# Mutating a minibinder against a Chloroflexota STAS domain

A phenylalanine sits amid the binding site on this STAS domain-containing protein from Chloroflexota, with nonpolar helical surface and two arginines nearby. All structures and outcomes here were computed, and none was tested experimentally.

Target sequence: MSDSESSICLHPNGYIEVIFRGVVRSSRLAELIEEAQRLSEKYSSINVLIDGRNGATSRTARSFSTMMRMGRFPNVTQLIILTTDDPARIDAIRGPGVVTSILTSALGFRPIYTSDEAEARRLAAKK

Starting 63-residue minibinder: NMTEEELPEEIEKSPEHPEKAKIILQEAIKQYVDSDDEEITDEQMEEINATVSERFPEYLKSQ

Co-folded model of the target and the binder:
């Protein structure tokens, strides 16, 4: 899958939906972050669901720098990350503690991880 | 658990901690990773985590 197939939209149930496809390079990640910021500015509070079942951000210095440089999302209340239940994929997504903590601090919140799509969508739609 | 109600605000909410942590992480990445665009290996990630933990041990306690 190509990262050009990754997408972002405002879901009808009132949350921002980001779908990753393939290995998301830093230039595409920056586009998705900018659009998420633009969409979130219309709301005093909104959740984000990232569907990472068929894609993930590249684990590169440039991707980490992009995340840290683009800052917090002050209007995003909760980030929900929908993953596969593959143990190797879960370990890669959750990552080592201190780096993950610094990156989530740059985003302003600690994400919720789940492999249950119905749960993920329910959490994202929760006010 | 890190909430305003559990800890003094100045200690746990210091703006300096997140910015210092970012700088230390960026420096650790530069120490172990030669290319901005190649995948960071699991071994490199372990080295980065150990280095950040050594240089800023109080950060994990504040999170």
């Amino acid at each position: 899958m190509s990262d050009s197939e990754s997408s972002i939209c405002l879901h009808p149930n009132g949350y921002i939906e980001v779908i990753f496809r393939g290995v998301v390079r830093s230039s595409r990640l920056a586009e998705l972050i900018e659009e998420a910021q633009r969409l979130s500015e219309k709301y005093s509070s909104i959740n984000v669901l990232i569907d990472g079942r068929n894609g993930a951000t590249s684990r590169t210095a440039r991707s980490f720098s992009t995340m840290m440089r683009m800052g917090r999302f002050p209007n995003v209340t909760q980030l929900i990350i929908l993953t596969t239940d593959d143990p190797a994929r879960i370990d890669a997504i959750r990552g080592p503690g201190v780096v993950t903590s610094i990156l989530t601090s740059a985003l302003g919140f600690r994400p919720i991880y789940t492999s249950d799509e119905a749960e993920a969508r329910r959490l994202a739609a929760k006010k | 658990n890190m909430t305003e109600e559990e800890l003094p605000e100045e200690i746990e909410k210091s703006p300096e901690h997140p910015e210092k942590a970012k700088i230390i992480l960026q420096e650790a990445i530069k120490q172990y990773v030669d290319s901005d665009d190649e995948e960071i290996t699991d071994e490199q990630m372990e080295e980065i985590n150990a280095t950040v933990s050594e240089r800023f041990p109080e950060y994990l306690k504040s999170q």

Initially, binder helix 2 lay against target Phe64, Met68 and Ile102, a binder loop followed target Arg59 to Arg62, and helix 3 covered target Pro96, Val98 and Val99. Each mutant was compared with the parent sequence, the best design at that point. Mutated residues always belong to the binder, and the partners they touch to the target.

## The helices and the connecting loop

Gln26Trp/Val33Asp/Met45Trp changed a helix 2 glutamine touching Met68, a loop valine grazing Ala61, and a helix 3 methionine against Arg59, Phe64, Pro96 and Val99. Predicted affinity was lower. Trp26 hydrogen-bonded to Ser65 and Asp33 paired with Arg62, but Trp45 missed Arg59, as did former bonds from binder Ile40 and Asp42. The rigid indole may have disturbed that corner.

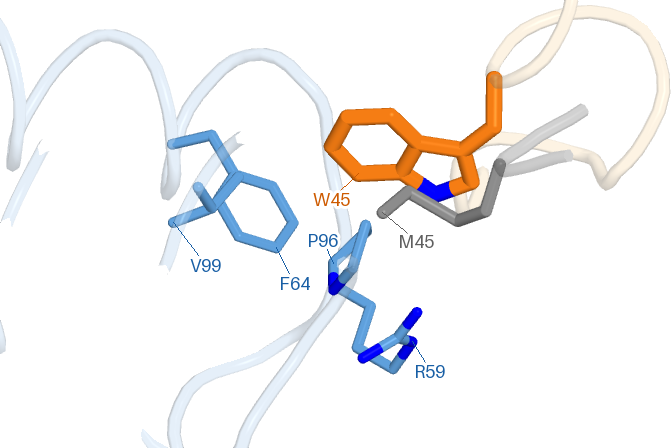
Met45Trp, with the old side chain gray, the new one orange, and target Arg59, Phe64, Pro96 and Val99 blue. Here and below, any dashes link polar atoms that lie close in one sampled model; the description keeps to bonds found in a majority of the models.

Pro8Ser/Pro18Ala/Gln26Met replaced prolines in helices 1 and 2 that lacked steady contacts, and the glutamine on Met68. This was predicted to be advantageous and became the parent sequence. Ser8 hydrogen-bonded to Ser101, Met26 lay against Ser65 and Met68, and a shifted pose brought helix 1 onto the target as binder Tyr59 withdrew. Removing prolines may have steadied the helices, while methionine plausibly suited its nonpolar neighbour.

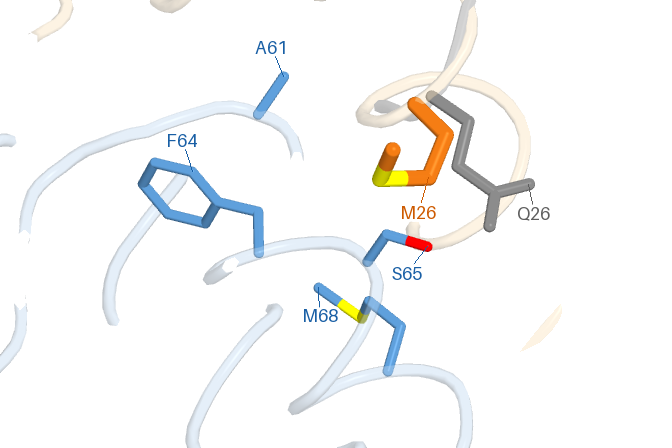
Gln26Met beside target Ala61, Phe64, Ser65 and Met68.

Asp36Glu/Asp37Val/Ile48Leu altered two loop aspartates salt-bridged to Arg62, and a helix 3 residue skimming Val99. The mutant was expected to be a much weaker binder. Glu36 kept its salt bridge but traded backbone bonds with Ala61 and Arg62 for bonds to target Ser26, while Val37 had no charge to offer. The loop had probably slipped out of register.

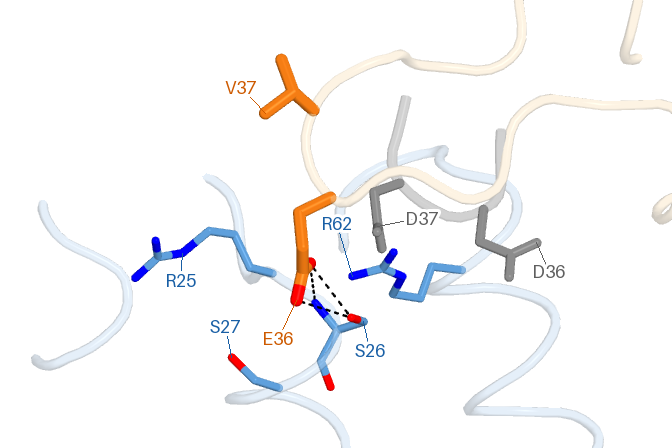
Asp36Glu/Asp37Val near target Ser26 and Arg62, with the old binder overlaid on the new pose.

Before Ile29Met/Asp36Asn/Glu39Ile, Ile29 in helix 2 touched Ala61 and Phe64, Asp36 held Ala61 and Arg62, and Glu39 bonded to the Arg59 backbone. The mutations were predicted to be tolerated, with no gain, and were not kept. Met29 retained both partners, Ile39 lost its bond, and Asn36 preserved the backbone pairing, which apparently mattered more than its charge.

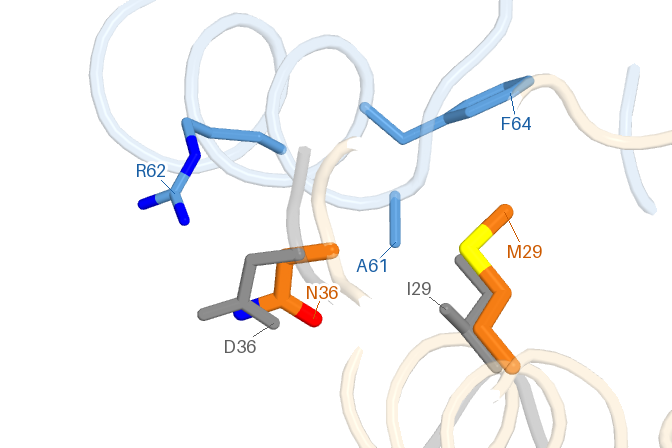
Asp36Asn/Ile29Met with target Ala61, Arg62 and Phe64.

Ser8Arg/Asp37Gly/Val52Ile replaced the partners of Ser101, Arg62 and Val98, respectively. It was predicted to be damaging. Arg8 reached the backbone of Gly95 and Gly97 but approached the like-charged Arg94, and Ile52 added Ile102. Gly37 lost the salt bridge and may have loosened the loop, since binder Asp36 lost its backbone bonds.

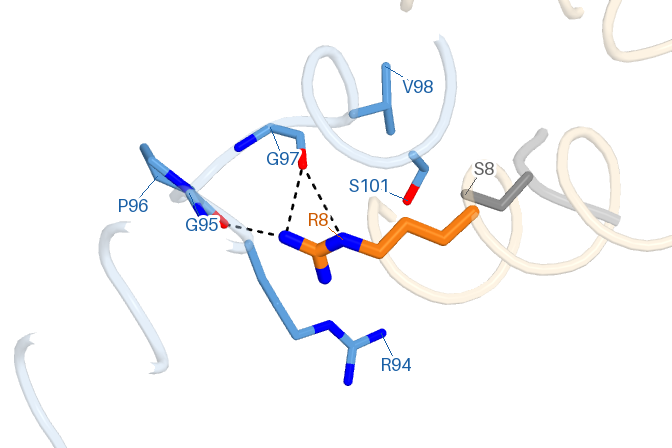
Ser8Arg among target Arg94, Gly95, Gly97, Val98 and Ser101.

Lys22Gly/Pro57Ala/Tyr59Trp changed a helix 2 lysine lying on Met68, Ile102 and Ala106 near Arg72, plus two helix 3 residues without steady contacts. Predicted affinity was higher, and this became the parent sequence. Gly22 only brushed the target and Ala57 and Trp59 stayed clear, while binder Met26 gained Ala61 and Asn49 bonded to the Val99 backbone. Relief of charge repulsion may have helped, as may removing another helical proline.

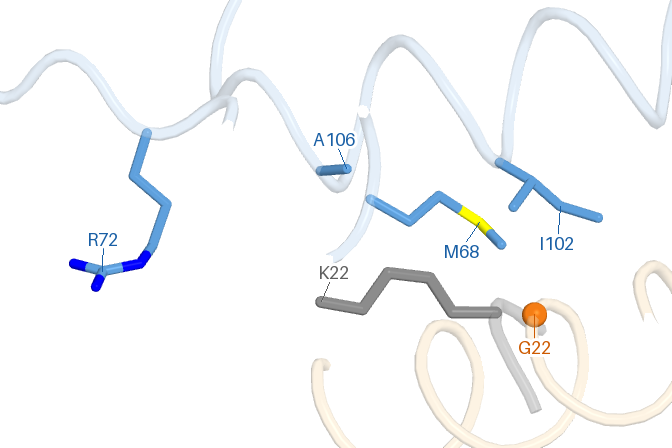
Lys22Gly facing target Met68, Arg72, Ile102 and Ala106.

## Around target Ser101 and Arg59

In Glu4Tyr/Ile11Ser/Glu39Pro, the outgoing Glu4 had touched Val98, Ile11 had rested on Ser101 and Ile102, and Glu39 had bonded to Arg59. A weaker binder was expected. Tyr4 added Arg94, but Ser11 and Pro39 made only glancing contact. Serine was probably too small and polar to cover Ile102 from helix 1.

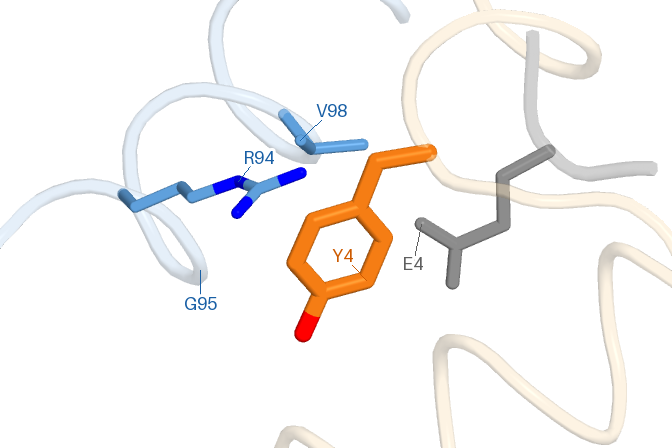
Glu4Tyr near target Arg94, Gly95 and Val98, with the old binder overlaid on the new pose.

Ile11His/Ala21Phe/Asp42Trp exchanged two residues touching Ile102 and the helix 3 aspartate paired with Arg59. Predicted affinity was far lower. His11 and Phe21 both met Ser101 but left Ile102, and Trp42 spread over Arg59, Asp91, Gly95 and Pro96 without a salt bridge. A ring in place of the small alanine may have pushed the helices out of position.

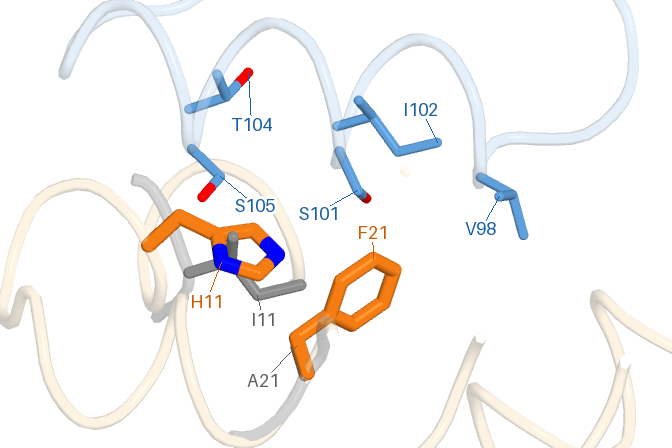
Ile11His/Ala21Phe by target Ser101, Ile102 and Thr104, with the old binder overlaid on the new pose.

Glu38Asp/Ile40Ala/Thr41Val changed two peripheral loop residues and Ile40, which had paired its backbone with Arg59 and leaned on Thr60 and Phe64. The set was predicted to be severely damaging. Asp38 reached Arg62, but Ala40 lost both packing and hydrogen bonds, suggesting that the larger side chain had helped position the loop backbone.

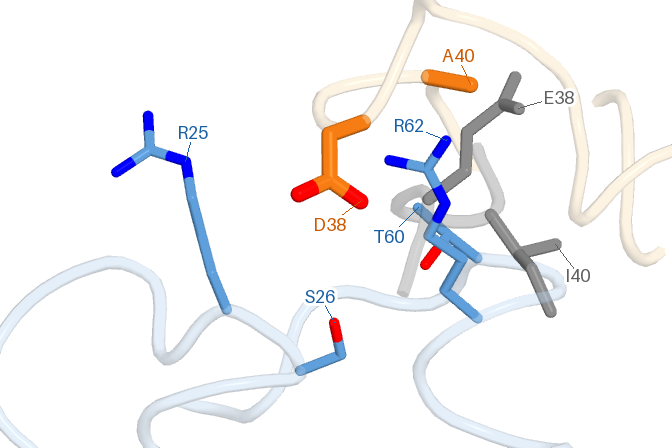
Ile40Ala/Glu38Asp near target Thr60 and Arg62, with the old binder overlaid on the new pose.

Ile11Lys/Glu12Ala/Glu46Gln replaced the isoleucine on Ser101 and Ile102, a helix 1 glutamate bonded to Ser101 and Arg110, and a glutamate grazing Pro96. The mutant was expected to bind more weakly. Lys11 kept only Ser101, and Ala12 lost both polar interactions. Either loss could have loosened helix 1.

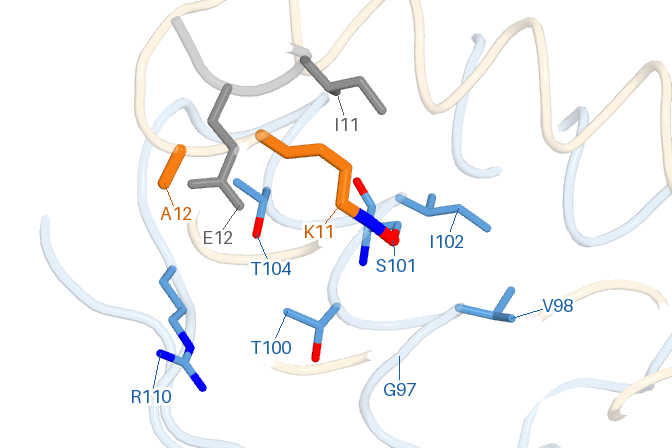
Ile11Lys/Glu12Ala opposite target Ser101, Ile102, Thr104 and Arg110.

Leu7Ile/Ile11Tyr/Ile48Lys involved the helix 1 leucine on Val98, the isoleucine on Ser101 and Ile102, and another isoleucine skimming Val99. Predicted affinity dropped sharply. Tyr11 kept its partners and added Ser105, whereas Ile7 and Lys48 had no steady contact. Uncovering Val98 or putting charge near Val99 may have been costly.

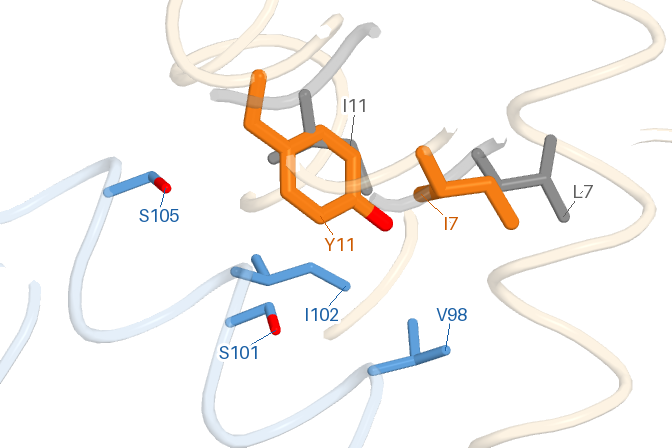
Ile11Tyr/Leu7Ile with target Val98, Ser101, Ile102 and Ser105.

## Across target Met68 and Ile102

Glu12Asn/Leu25Met/Met26Val changed the partner of Ser101 and Arg110, a leucine on Met68, Val99 and Ile102, and a methionine spanning Ala61, Phe64, Ser65 and Met68. It was predicted to be highly damaging. Met25 kept the same neighbours, but Val26 reached only Ser65, and Asn12 bonded to Ser105 instead. Shorter reach at position 26 and the missing salt bridge were likely causes.

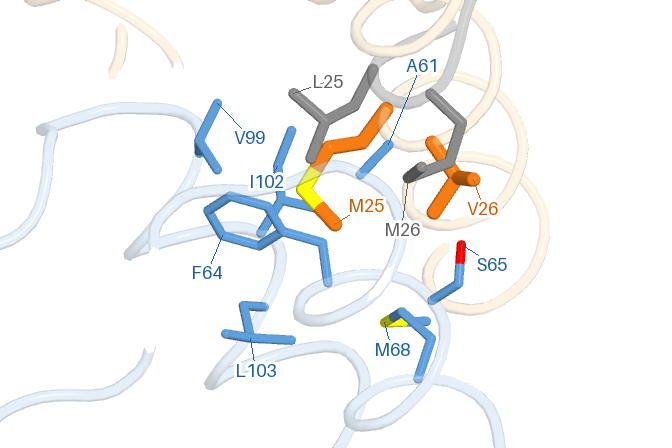
Leu25Met/Met26Val against target Phe64, Ser65, Met68, Val99 and Ile102.

Glu4Leu/Ile11Met/Ser53Asp replaced Glu4 on Val98, Ile11 on Ser101 and Ile102, and Ser53 at the edge of Val98. The result was a lower predicted affinity. Leu4 moved to Gly97, Met11 touched Ile102 and Ser105, and binder Glu12 and Asn49 lost hydrogen bonds to Ser101 and Val98. Nonpolar character alone seemed insufficient to preserve the fit.

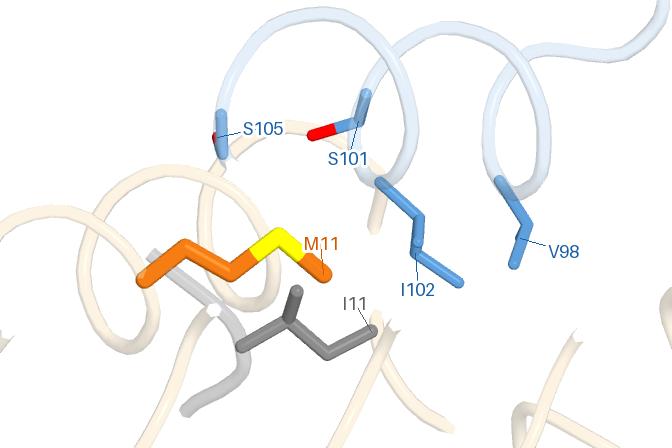
Ile11Met beside target Val98, Ser101, Ile102 and Ser105.

Leu25Phe/Asp36Glu/Asp42Val altered the leucine on Met68, Val99 and Ile102, the aspartate holding Ala61 and Arg62, and the one paired with Arg59. Predicted affinity was essentially unchanged, so the parent sequence stayed. Phe25 swapped Ile102 for Phe64, Val42 lost contact, and Glu36 added an Arg62 salt bridge with its backbone bonds intact. Glutamate alone therefore seemed unlikely to explain the earlier loop slippage.

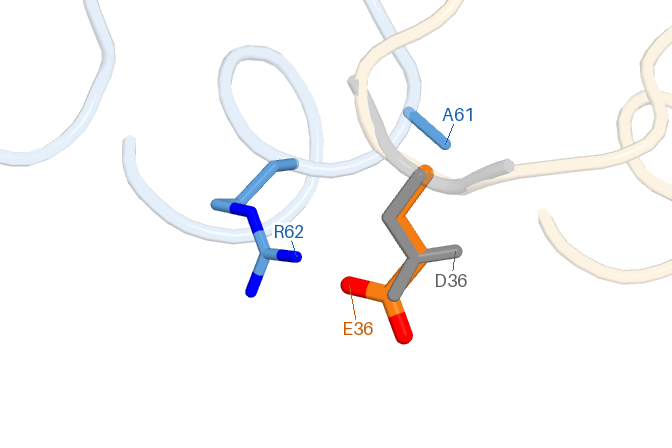
Asp36Glu with target Ala61 and Arg62.

Ile11His/Glu38Gln/Ile40Arg changed Ile11 on Ser101 and Ile102, the peripheral Glu38, and Ile40 on Arg59, Thr60 and Phe64. A far weaker binder was expected. His11 gained hydrogen bonds to Ser101 and Ser105, and Arg40 kept its backbone bonds but left Thr60 and Phe64. The added polar bonds apparently could not replace nonpolar packing.

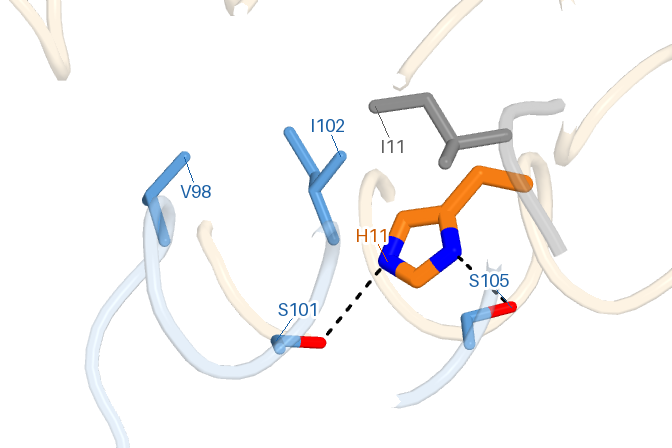
Ile11His facing target Val98, Ser101, Ile102 and Ser105.

## Around target Phe64

Gly22Val/Ile29Phe/Asp37Glu replaced the glycine brushing Met68 and Ile102, the isoleucine on Ala61 and Phe64, and the aspartate paired with Arg62. Predicted affinity was much lower. Val22 met Ile102 and Ala106, Phe29 traded Ala61 for Met68, and Glu37 lost the salt bridge. Extra bulk may have displaced helix 2, since binder Met26 left Ala61 and Phe64.

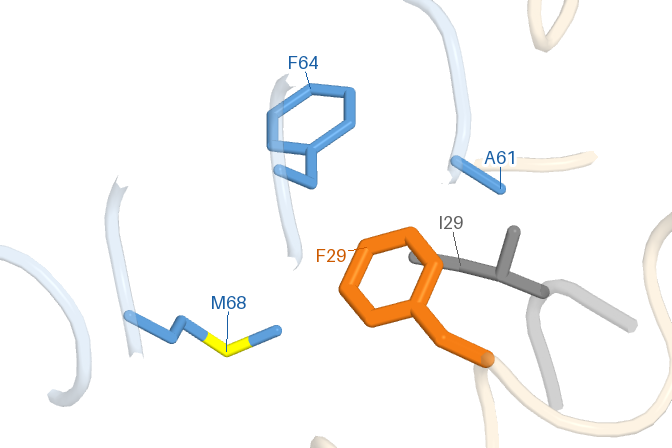
Ile29Phe among target Ala61, Phe64 and Met68.

Ile29Val/Ile40Asn/Thr41Glu altered both isoleucines touching Phe64 and a threonine grazing Arg59. This was predicted to be very damaging. The pose shifted: Val29 kept its partners and Glu41 bonded to the Arg59 backbone, but Asn40 had no steady contact. A small polar residue probably could not anchor the loop.

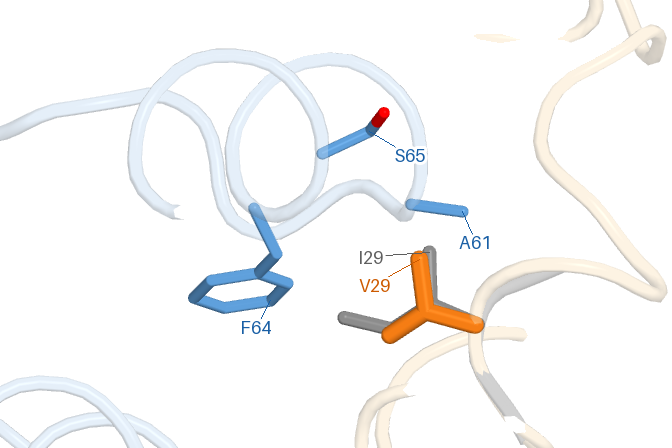
Ile29Val near target Ala61, Phe64 and Ser65, with the old binder overlaid on the new pose.

Glu38Asn/Ile40Tyr/Met45Gln changed the peripheral Glu38 and two residues lying on Arg59 and Phe64. The mutant was expected to be a weaker binder. Tyr40 preserved the isoleucine's contacts and added Ala61, whereas Gln45 hardly reached the target. Losing methionine's nonpolar coverage was the likelier cause, though it was not tested alone.

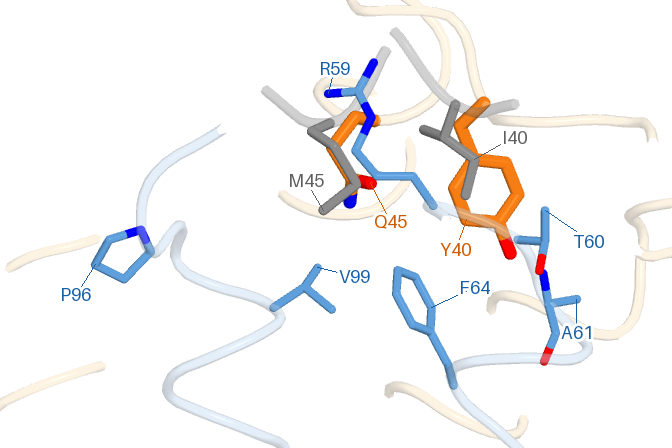
Ile40Tyr/Met45Gln with target Arg59, Ala61, Phe64, Pro96 and Val99.

## The whole interface

The best design combined Pro8Ser/Pro18Ala/Gln26Met with Lys22Gly/Pro57Ala/Tyr59Trp. It was expected to be a much stronger binder than the start, and its interface was modelled with confidence.

Final sequence: NMTEEELSEEIEKSPEHAEKAGIILMEAIKQYVDSDDEEITDEQMEEINATVSERFAEWLKSQ

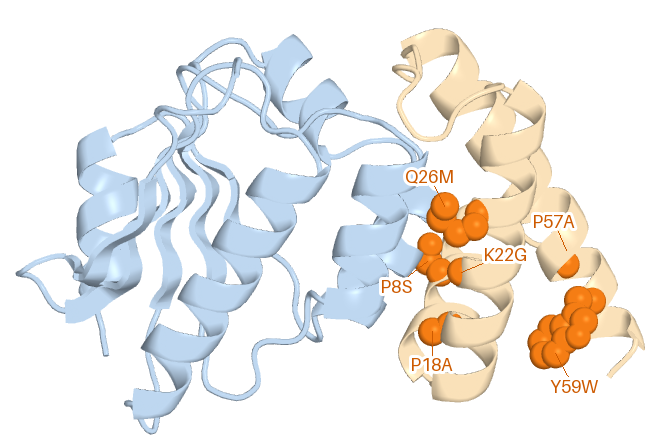
The final complex, with the target pale blue, the binder pale orange, and side chains differing from the start as orange spheres.

Because mutations came in threes, preferences at single positions remained inferences. The predictions favored nonpolar coverage of target Phe64, Met68, Val98, Val99 and Ile102 by binder Leu7, Ile11, Ala21, Leu25, Met26, Ile29, Ile40 and Met45, with methionine at 29 and phenylalanine at 25 tolerated. Around that core, they favored backbone pairing from binder positions 36 and 40, Asp37 facing target Arg62, Glu12 facing target Arg110, and hydrogen bonds from binder Ser8 and Asn49.

On the binder, they argued against helical prolines, positive charge at 22, a short side chain at 26, a ring at 21 or 29, and small or strongly polar residues at 40. Every mutant that replaced Ile11, Asp37, Ile40 or Met45 had lower predicted affinity, even when it made new contacts.